Target, a DUF5615 domain-containing protein from a Nitrososphaerota archaeon: MVRDALIDEDIRGWFINDNRAHLEAYGATYTAGKNGDLPWLDSDDKIATFCKENNCDLFTSDKKSYTNYFDAKIQTIQITKYAFWRDGKRPIFMIRIIS

Starting nanobody: QVQLQESGGGLVQAGGSLRLSCAASGNISSRSTFGWYRQAPGKERELVAGITGNGRTYYADSVKGRFTISRDNAKNTVYLQMNSLKPEDTAVYYCAVYNPLWYTSPGRKEYWGQGTQVTVSS

Structure prediction before any mutation:
């Protein structure tokens, strides 16, 4: 089954600014949070639950916050590009649950 | 523009079942997502279940195992099958649809139905 991708609200800008190449292998791509495609995913625990239950990879700049919600085998991959904010730049991680 | 029409609510005894429907009309993207929310008297509206365009789901802990969200894309209709109903499930149930926000696409972000009452008696 083709996996889906979920983009954390904090890196929505990185996603919008033509970083789609990282997402070519995914069936669907969603942004989480009140201003995203899935506004009902508006907390870290809902996001973690959704990704755990739906074969969905999570893209985020905050690896530590989300790894605390995955009590399963996970793979974390740092993407070579950075998201840019007014306060600097942050690495982007893909978090995948390995079944 | 999108219009949502909920149906299937009513009065049911505890332990019973109801099936809510949410028929959507208008221009709906295949990537649009739906949510069922509920609001009991004196409480804030809460998410019950959500479903994506390709069928991925989320359930609130309070309904997991008892409620099932499903989607019929041919009919642009979303369902909430509610089994093993409890008095605490009594609420107005609302359907919502959300436009995708990929690449800052213009348009209204969300549409809401008028709600359908579900009353579960002891």
């Amino acid at each position: 089954m083709v996996r889906d991708a979920l983009i954390d609200e904090d890196i929505r800008g990185w996603f919008i600014n033509d970083n789609r190449a990282h997402l070519e292998a995914y069936g669907a791509t969603y942004t989480a949070g009140k201003n995203g495609d899935l506004p009902w995913l508006d907390s870290d625990d809902k996001i973690a639950t959704f990704c755990k239950e739906n074969n969905c990879d999570l893209f985020t700049s905050d690896k530590k916050s989300y790894t605390n919600y995955f009590d399963a085998k996970i793979q974390t991959i740092q993407i070579t590009k950075y998201a840019f904010w007014r306060d600097g730049k942050r690495p982007i991680f893909m978090i995948r649950i390995i079944s | 523009q999108v219009q949502l029409q909920e149906s299937g609510g009513g009065l049911v005894q505890a332990g019973g079942s109801l099936r809510l429907s949410c028929a959507a009309s208008g221009n709906i993207s295949s990537r649009s997502t739906f949510g069922w929310y509920r609001q009991a008297p004196g409480k804030e509206r809460e998410l019950v279940a959500g479903i994506t365009g390709n069928g991925r789901t989320y359930y609130a802990d309070s309904v997991k195992g008892r409620f099932t969200i499903s989607r019929d894309n041919a009919k642009n209709t979303v369902y909430l099958q509610m089994n093993s109903l409890k008095p605490e499930d009594t609420a107005v149930y609302y359907c919502a649809v959300y436009n995708p926000l990929w690449y800052t696409s213009p348009g209204r972000k969300e549409y809401w139905g008028q709600g359908t009452q579900v009353t579960v008696s002891s």

The site spans the target's D4 and Y30, a loop carrying L38, P39 and W40, and a helix bearing K46, F50 and N54. The nanobody starts with CDR2 against the target's D4, Y30 and helix, while CDR1, CDR3 and the framework meet the loop. Numbering is sequential along each chain, and residues are the binder's unless called the target's.

All structures here are predicted, and every outcome is computed from them rather than measured. Each design is built on and compared with the best so far, called the reference.

## Design 1: positions 34 and 103

With F34->I in CDR1 and Y103->E in CDR3, the binder is expected to bind less tightly. Position 34 only grazes the target's W40 either way. E103 gives up the tyrosine's faint contact with the target's I16, which W102 now meets, and T52 leaves the target's W40. These small changes do not clearly explain the drop.

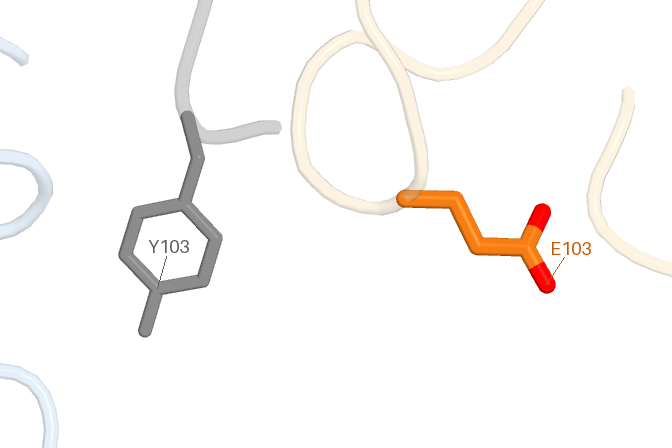
Y103->E, with the old binder laid onto the new pose and no target residue near enough to draw; close-ups show old side chains gray, new ones orange and target residues blue. Here and below, any dashes link polar atoms that lie close in one sampled model; the description keeps to bonds found in a majority of the models.

## Design 2: positions 50 and 54

Grafting G50->D and N54->H onto the reference's CDR2 greatly loosens its predicted grip. No reliable pose emerges. G50 lies just beside the target's W40, where a charged side chain may not fit, and histidine may fail to reproduce the asparagine's hydrogen bonds to the target's D4 and Y30.

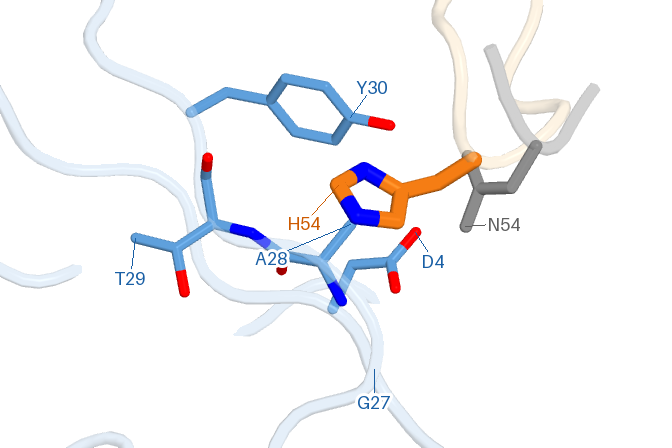
N54->H laid onto the earlier pose, near the target's D4, A28 and Y30.

## Design 3: positions 54 and 56

Following N54->R and R56->L in CDR2, the target is predicted to be bound better than by the reference. The salt bridge to the target's D4 passes from position 56 to R54, which trades the asparagine's hydrogen bonds for packing along the target's G27 and A28. L56 rests against the target's D4, F50 and N54, and a neutral, hydrophobic side chain plausibly suits that phenyl ring. This becomes the reference.

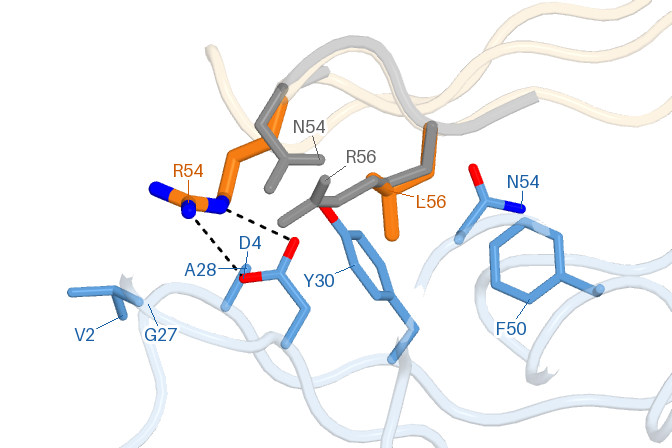
R56->L and N54->R with the target's D4, G27, A28, F50 and N54.

## Design 4: positions 52, 57 and 58

T52->D, T57->I and Y58->D, applied to CDR2, yield a far looser binder in the prediction. The complex cannot be placed with confidence. In the reference, T52 and Y58 together cover the target's Y30, L38, W40 and F50, a largely nonpolar surface that probably disfavors two carboxylates. T57 bonds to the target's N54 through its backbone, so its side chain may matter less.

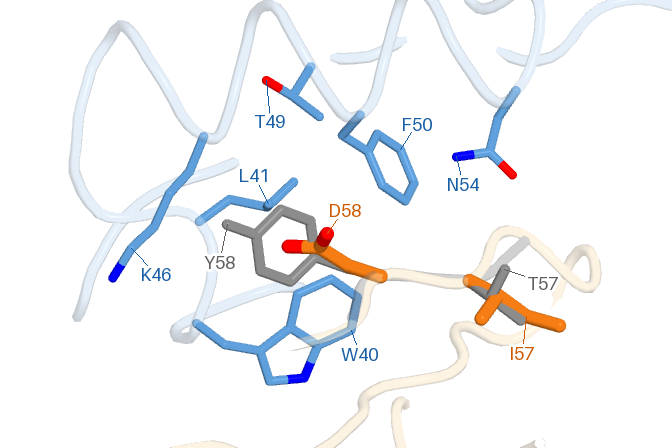
Y58->D and T57->I laid onto the earlier pose, by the target's W40, K46, F50 and N54.

## Design 5: positions 35 and 54

With G35->S in CDR1 and R54->K in CDR2, the binder is expected to bind more tightly. Serine lies against the target's W40, which glycine hardly reached, and T33 moves its hydrogen bond from the target's D37 backbone to that tryptophan. K54 keeps the salt bridge to the target's D4 but covers less of its surroundings. Closer packing around the tryptophan may explain the gain. Both swaps enter the reference.

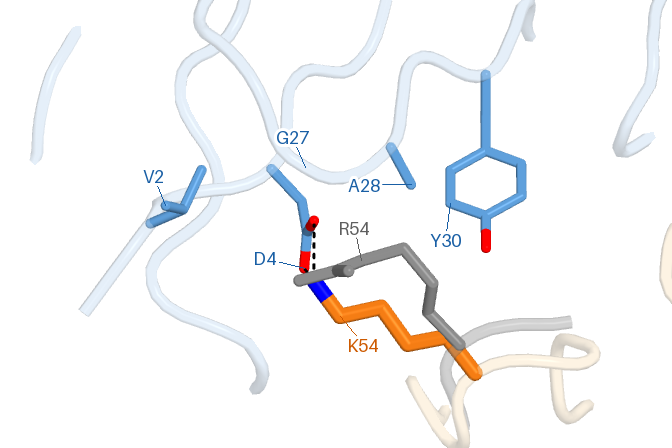
R54->K beside the target's D4, G27 and A28.

## Design 6: positions 53 and 56

Grafting G53->S and L56->G onto the reference's CDR2 loosens its modelled grip. S53 adds hydrogen bonds to the target's Y30, but G56 only skims the target's D4, F50 and N54. The gap left by the leucine likely outweighs the new bonds.

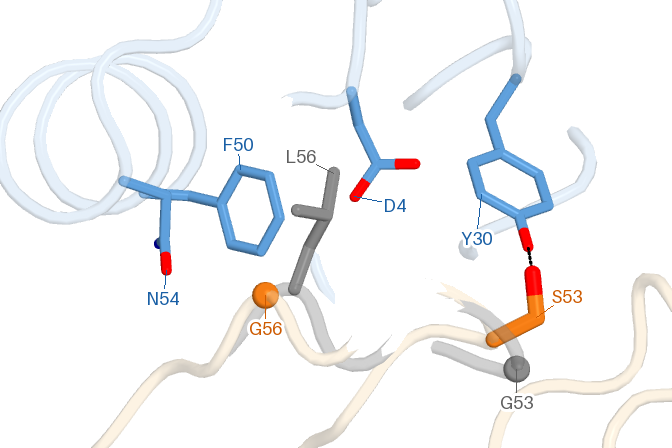
L56->G and G53->S with the target's D4, Y30, F50 and N54.

## Design 7: positions 52 and 56

Following T52->D and L56->Q in CDR2, the target is predicted to be bound far worse than by the reference. D52 loses the threonine's hydrogen bond to the target's Y30 and nearly all its packing, and Q56 leaves the target's F50. The binder shifts, pulling T33 and S35 off the target's W40. A new salt bridge from R31 to the target's D4 does not appear to compensate.

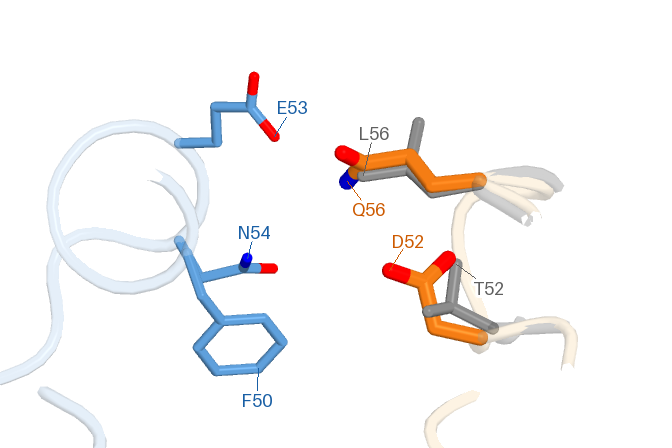
L56->Q and T52->D near the target's F50, E53 and N54, with the old binder laid onto the new pose.

## Design 8: positions 33, 35 and 59

T33->L and S35->V in CDR1, applied with Y59->F in CDR2, yield a much looser predicted binder. No dependable pose results. Leucine cannot make T33's hydrogen bond to the target's W40, and branched valine may crowd the ring where S35 fits. Y59 is only at the rim, making it a less likely cause.

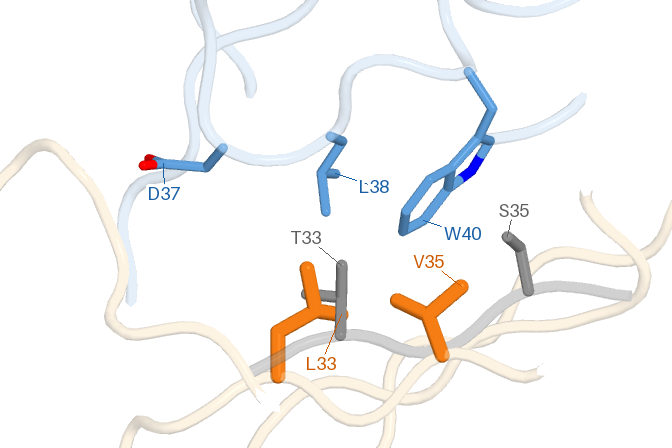
T33->L and S35->V with the target's D37, L38 and W40.

## Design 9: positions 56 and 103

With L56->V in CDR2 and Y103->F in CDR3, the binder is expected to bind far less tightly. Valine still touches the target's N54 but not its D4 or F50, suggesting that reach matters as well as hydrophobicity. F103 loses a marginal contact with the target's R12. The pose moves, and CDR1 loses contacts with the target's W40.

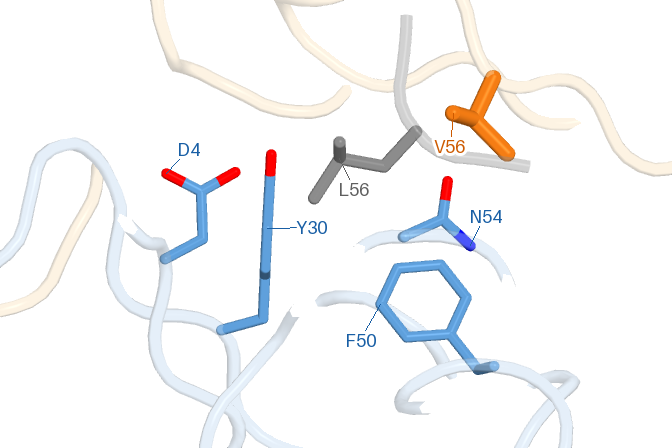
L56->V with the target's D4, Y30, F50 and N54.

## Design 10: positions 56 and 58

Grafting L56->Y and Y58->W onto the reference's CDR2 sharply loosens its computed grip. The binder has no trustworthy placement. L56 and Y58 already sit against the target's helix, at its F50 and N54 and its K46 and T49 respectively, so larger rings may lack room.

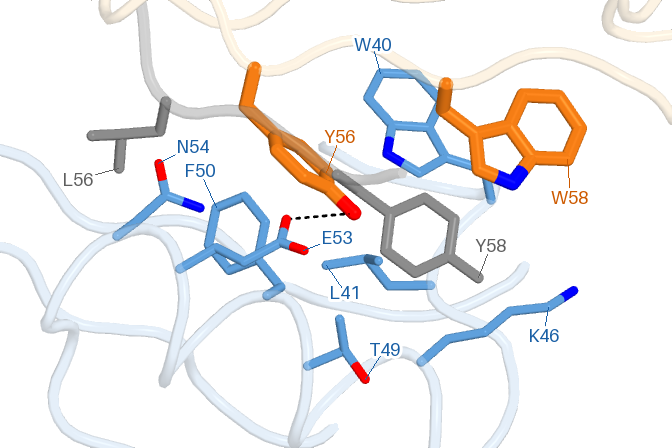
L56->Y and Y58->W with the target's W40, K46, T49, F50 and N54.

## Design 11: positions 33, 53 and 54

Following T33->N in CDR1 and G53->S and K54->R in CDR2, the target is predicted to be bound better than by the reference. N33 leaves the target's W40 to pack against its Y30 and bond to its D37 backbone. S53 and the backbone of R54 both hydrogen-bond to the target's Y30, while the arginine keeps the salt bridge and regains the target's G27 and A28.

S53 appears here with L56 intact, supporting the idea that the missing leucine hurt design 6. The gain cannot be assigned to one swap, and all three enter the reference.

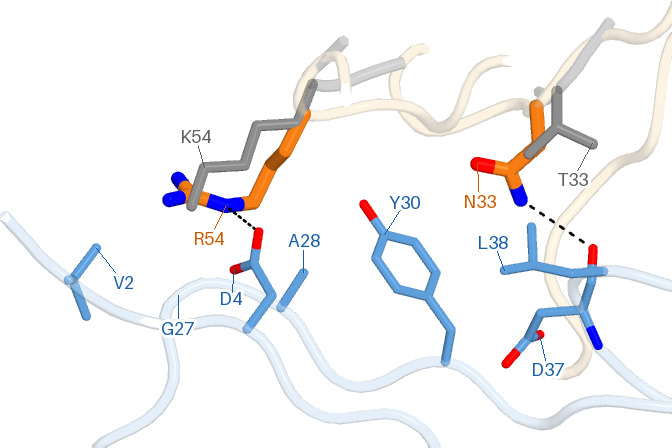
K54->R and T33->N with the target's D4, A28, Y30, D37 and L38.

## Design 12: positions 33 and 58

N33->M in CDR1 and Y58->R in CDR2, applied to this binder, yield a far looser one in the prediction. No convincing pose is found. Methionine cannot donate N33's side-chain hydrogen bond. Arginine would replace a ring lying against the target's W40 and F50 and bring positive charge near the target's K46.

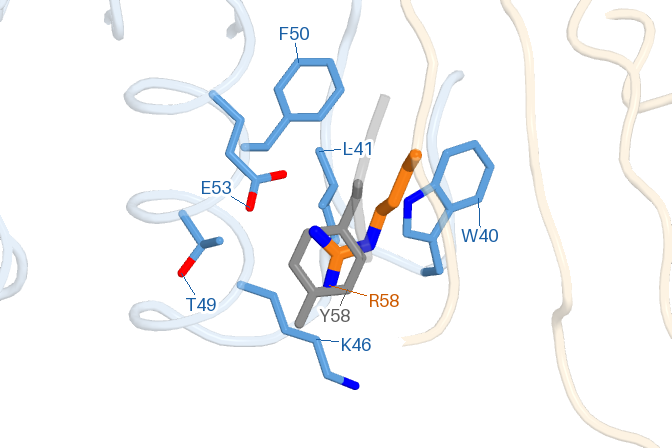
Y58->R with the target's W40, K46, T49 and F50.

## Design 13: positions 98 and 109

With Y98->V and K109->H in CDR3, the binder is expected to bind about as tightly. V98 keeps the target's P39 and exchanges its W40 for its D37. H109 drops the lysine's hydrogen bond to the target's G36 backbone. Neither lost contact seems essential, and the reference stays as it is.

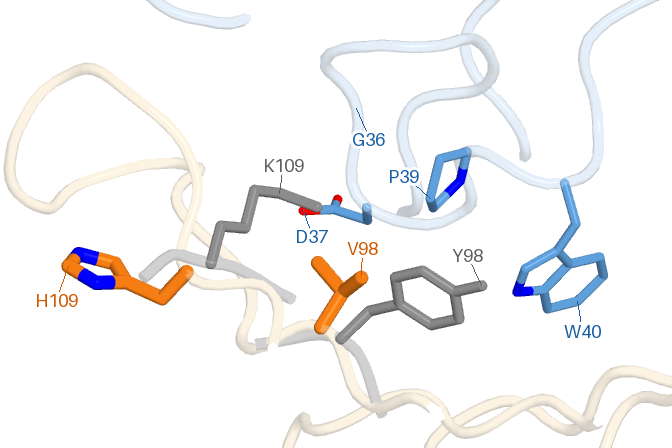
Y98->V and K109->H with the target's G36, D37, P39 and W40.

## Design 14: positions 35 and 56

Grafting S35->T in CDR1 and L56->Q in CDR2 onto the reference greatly loosens its predicted grip. Locally both look acceptable: T35 touches the target's P39 and W40, and Q56 hydrogen-bonds to the target's N54. However, the binder moves, breaking the bonds from N33 to the target's D37 and from T52 to its Y30. Those losses probably outweigh the additions.

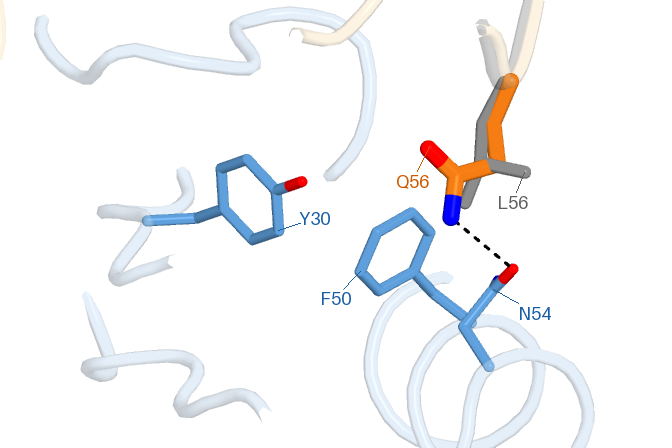
L56->Q near the target's Y30, F50 and N54, with the old binder laid onto the new pose.

## Design 15: positions 54 and 56

Following R54->L and L56->M in CDR2, the target is predicted to be bound worse than by the reference. M56 keeps the leucine's contacts and adds the target's Y30. L54 keeps the backbone hydrogen bond but cannot form a salt bridge with the target's D4, the likelier source of the decline.

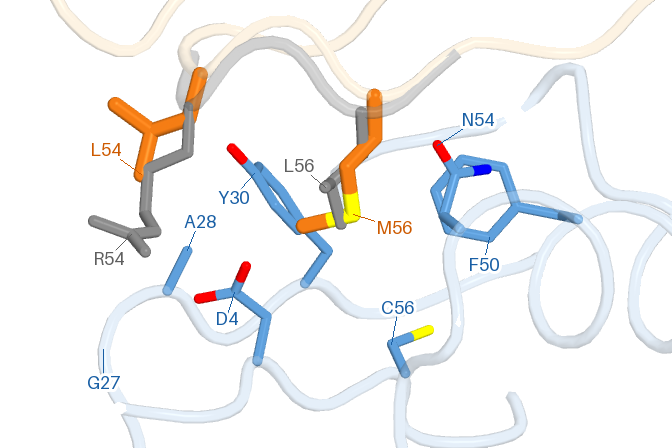
L56->M and R54->L with the target's D4, A28, Y30 and F50.

## Design 16: positions 34, 54 and 98

F34->I, R54->Y and Y98->L, applied across the three CDRs, yield a much looser modelled binder. Y54 retains only the target's A28, losing both the salt bridge and the backbone bond. I34 and L98 no longer reach the target's W40, and the pose shifts. Since position 98 tolerated valine, the lost arginine is the stronger suspect, though I34 may contribute.

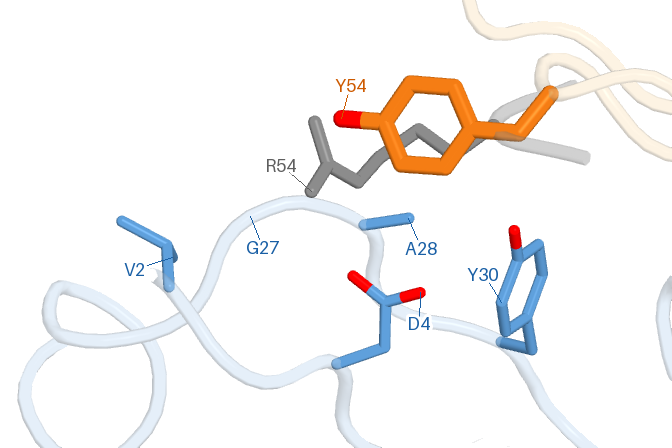
R54->Y with the target's D4, G27, A28 and Y30.

## Design 17: positions 50 and 54

With G50->V and R54->L in CDR2, the binder is expected to bind far less tightly. Its pose is unresolved. L54 again removes the charge facing the target's D4, but design 15 kept its pose with that swap. This points to V50 crowding the target's W40.

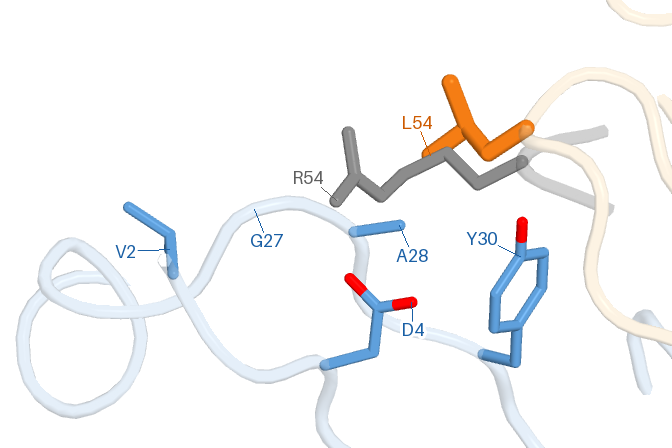
R54->L with the target's D4, G27, A28 and Y30.

## Design 18: positions 33, 98 and 101

Grafting N33->H in CDR1 and Y98->D and L101->W in CDR3 onto the reference severely loosens its computed grip. H33 loses the hydrogen bond to the target's D37 backbone. D98 leaves the target's P39 and W40 and lies near its D37, where like charges may repel. W101 keeps none of the leucine's contacts with the target's R12, T31, G36 and D37, and the binder shifts.

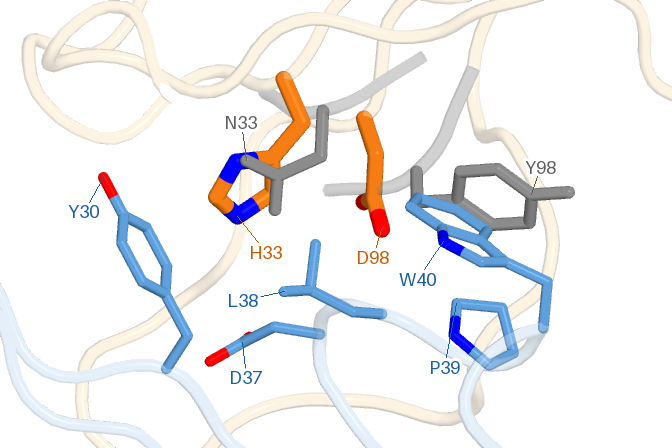
N33->H and Y98->D with the target's Y30, D37, P39 and W40.

## The best design

Design 11 is the best overall and is predicted to bind far better than the start, with a confidently modelled interface. It carries T33->N, G35->S, G53->S, N54->R and R56->L.

Final sequence: QVQLQESGGGLVQAGGSLRLSCAASGNISSRSNFSWYRQAPGKERELVAGITSRGLTYYADSVKGRFTISRDNAKNTVYLQMNSLKPEDTAVYYCAVYNPLWYTSPGRKEYWGQGTQVTVSS

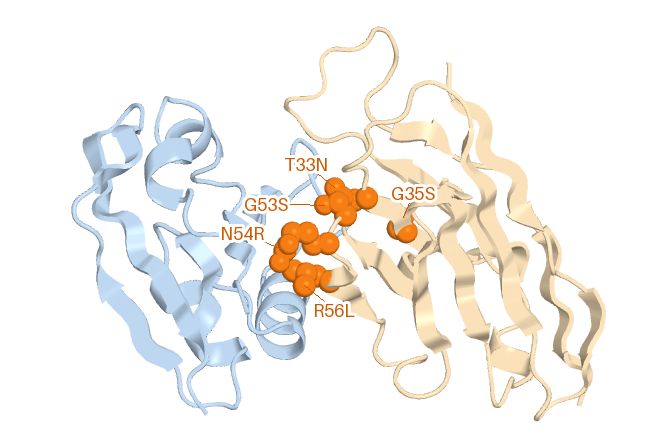
The final complex, with the target pale blue, the binder pale orange and side chains that differ from the start as orange spheres.

## What this target wants

The predictions favor an interface centered on CDR2. Position 54 does best with arginine or lysine facing the target's D4, and position 56 with leucine against the target's F50. T52 and S53 offer small hydroxyl side chains to the target's Y30, while Y58 spans the target's W40 and helix.

Around the target's loop, they favor small residues: G50 and S35 beside its W40, and asparagine or threonine at 33 for hydrogen bonding. L101 is worth keeping, while positions 98 and 109 have some latitude.

Most swaps come in combination, so individual blame is tentative. The predictions disfavor aspartate at 52, 58 or 98, added bulk at 33, 35, 50 or 58, loss of the positive charge at 54, and shorter, polar or aromatic replacements for L56.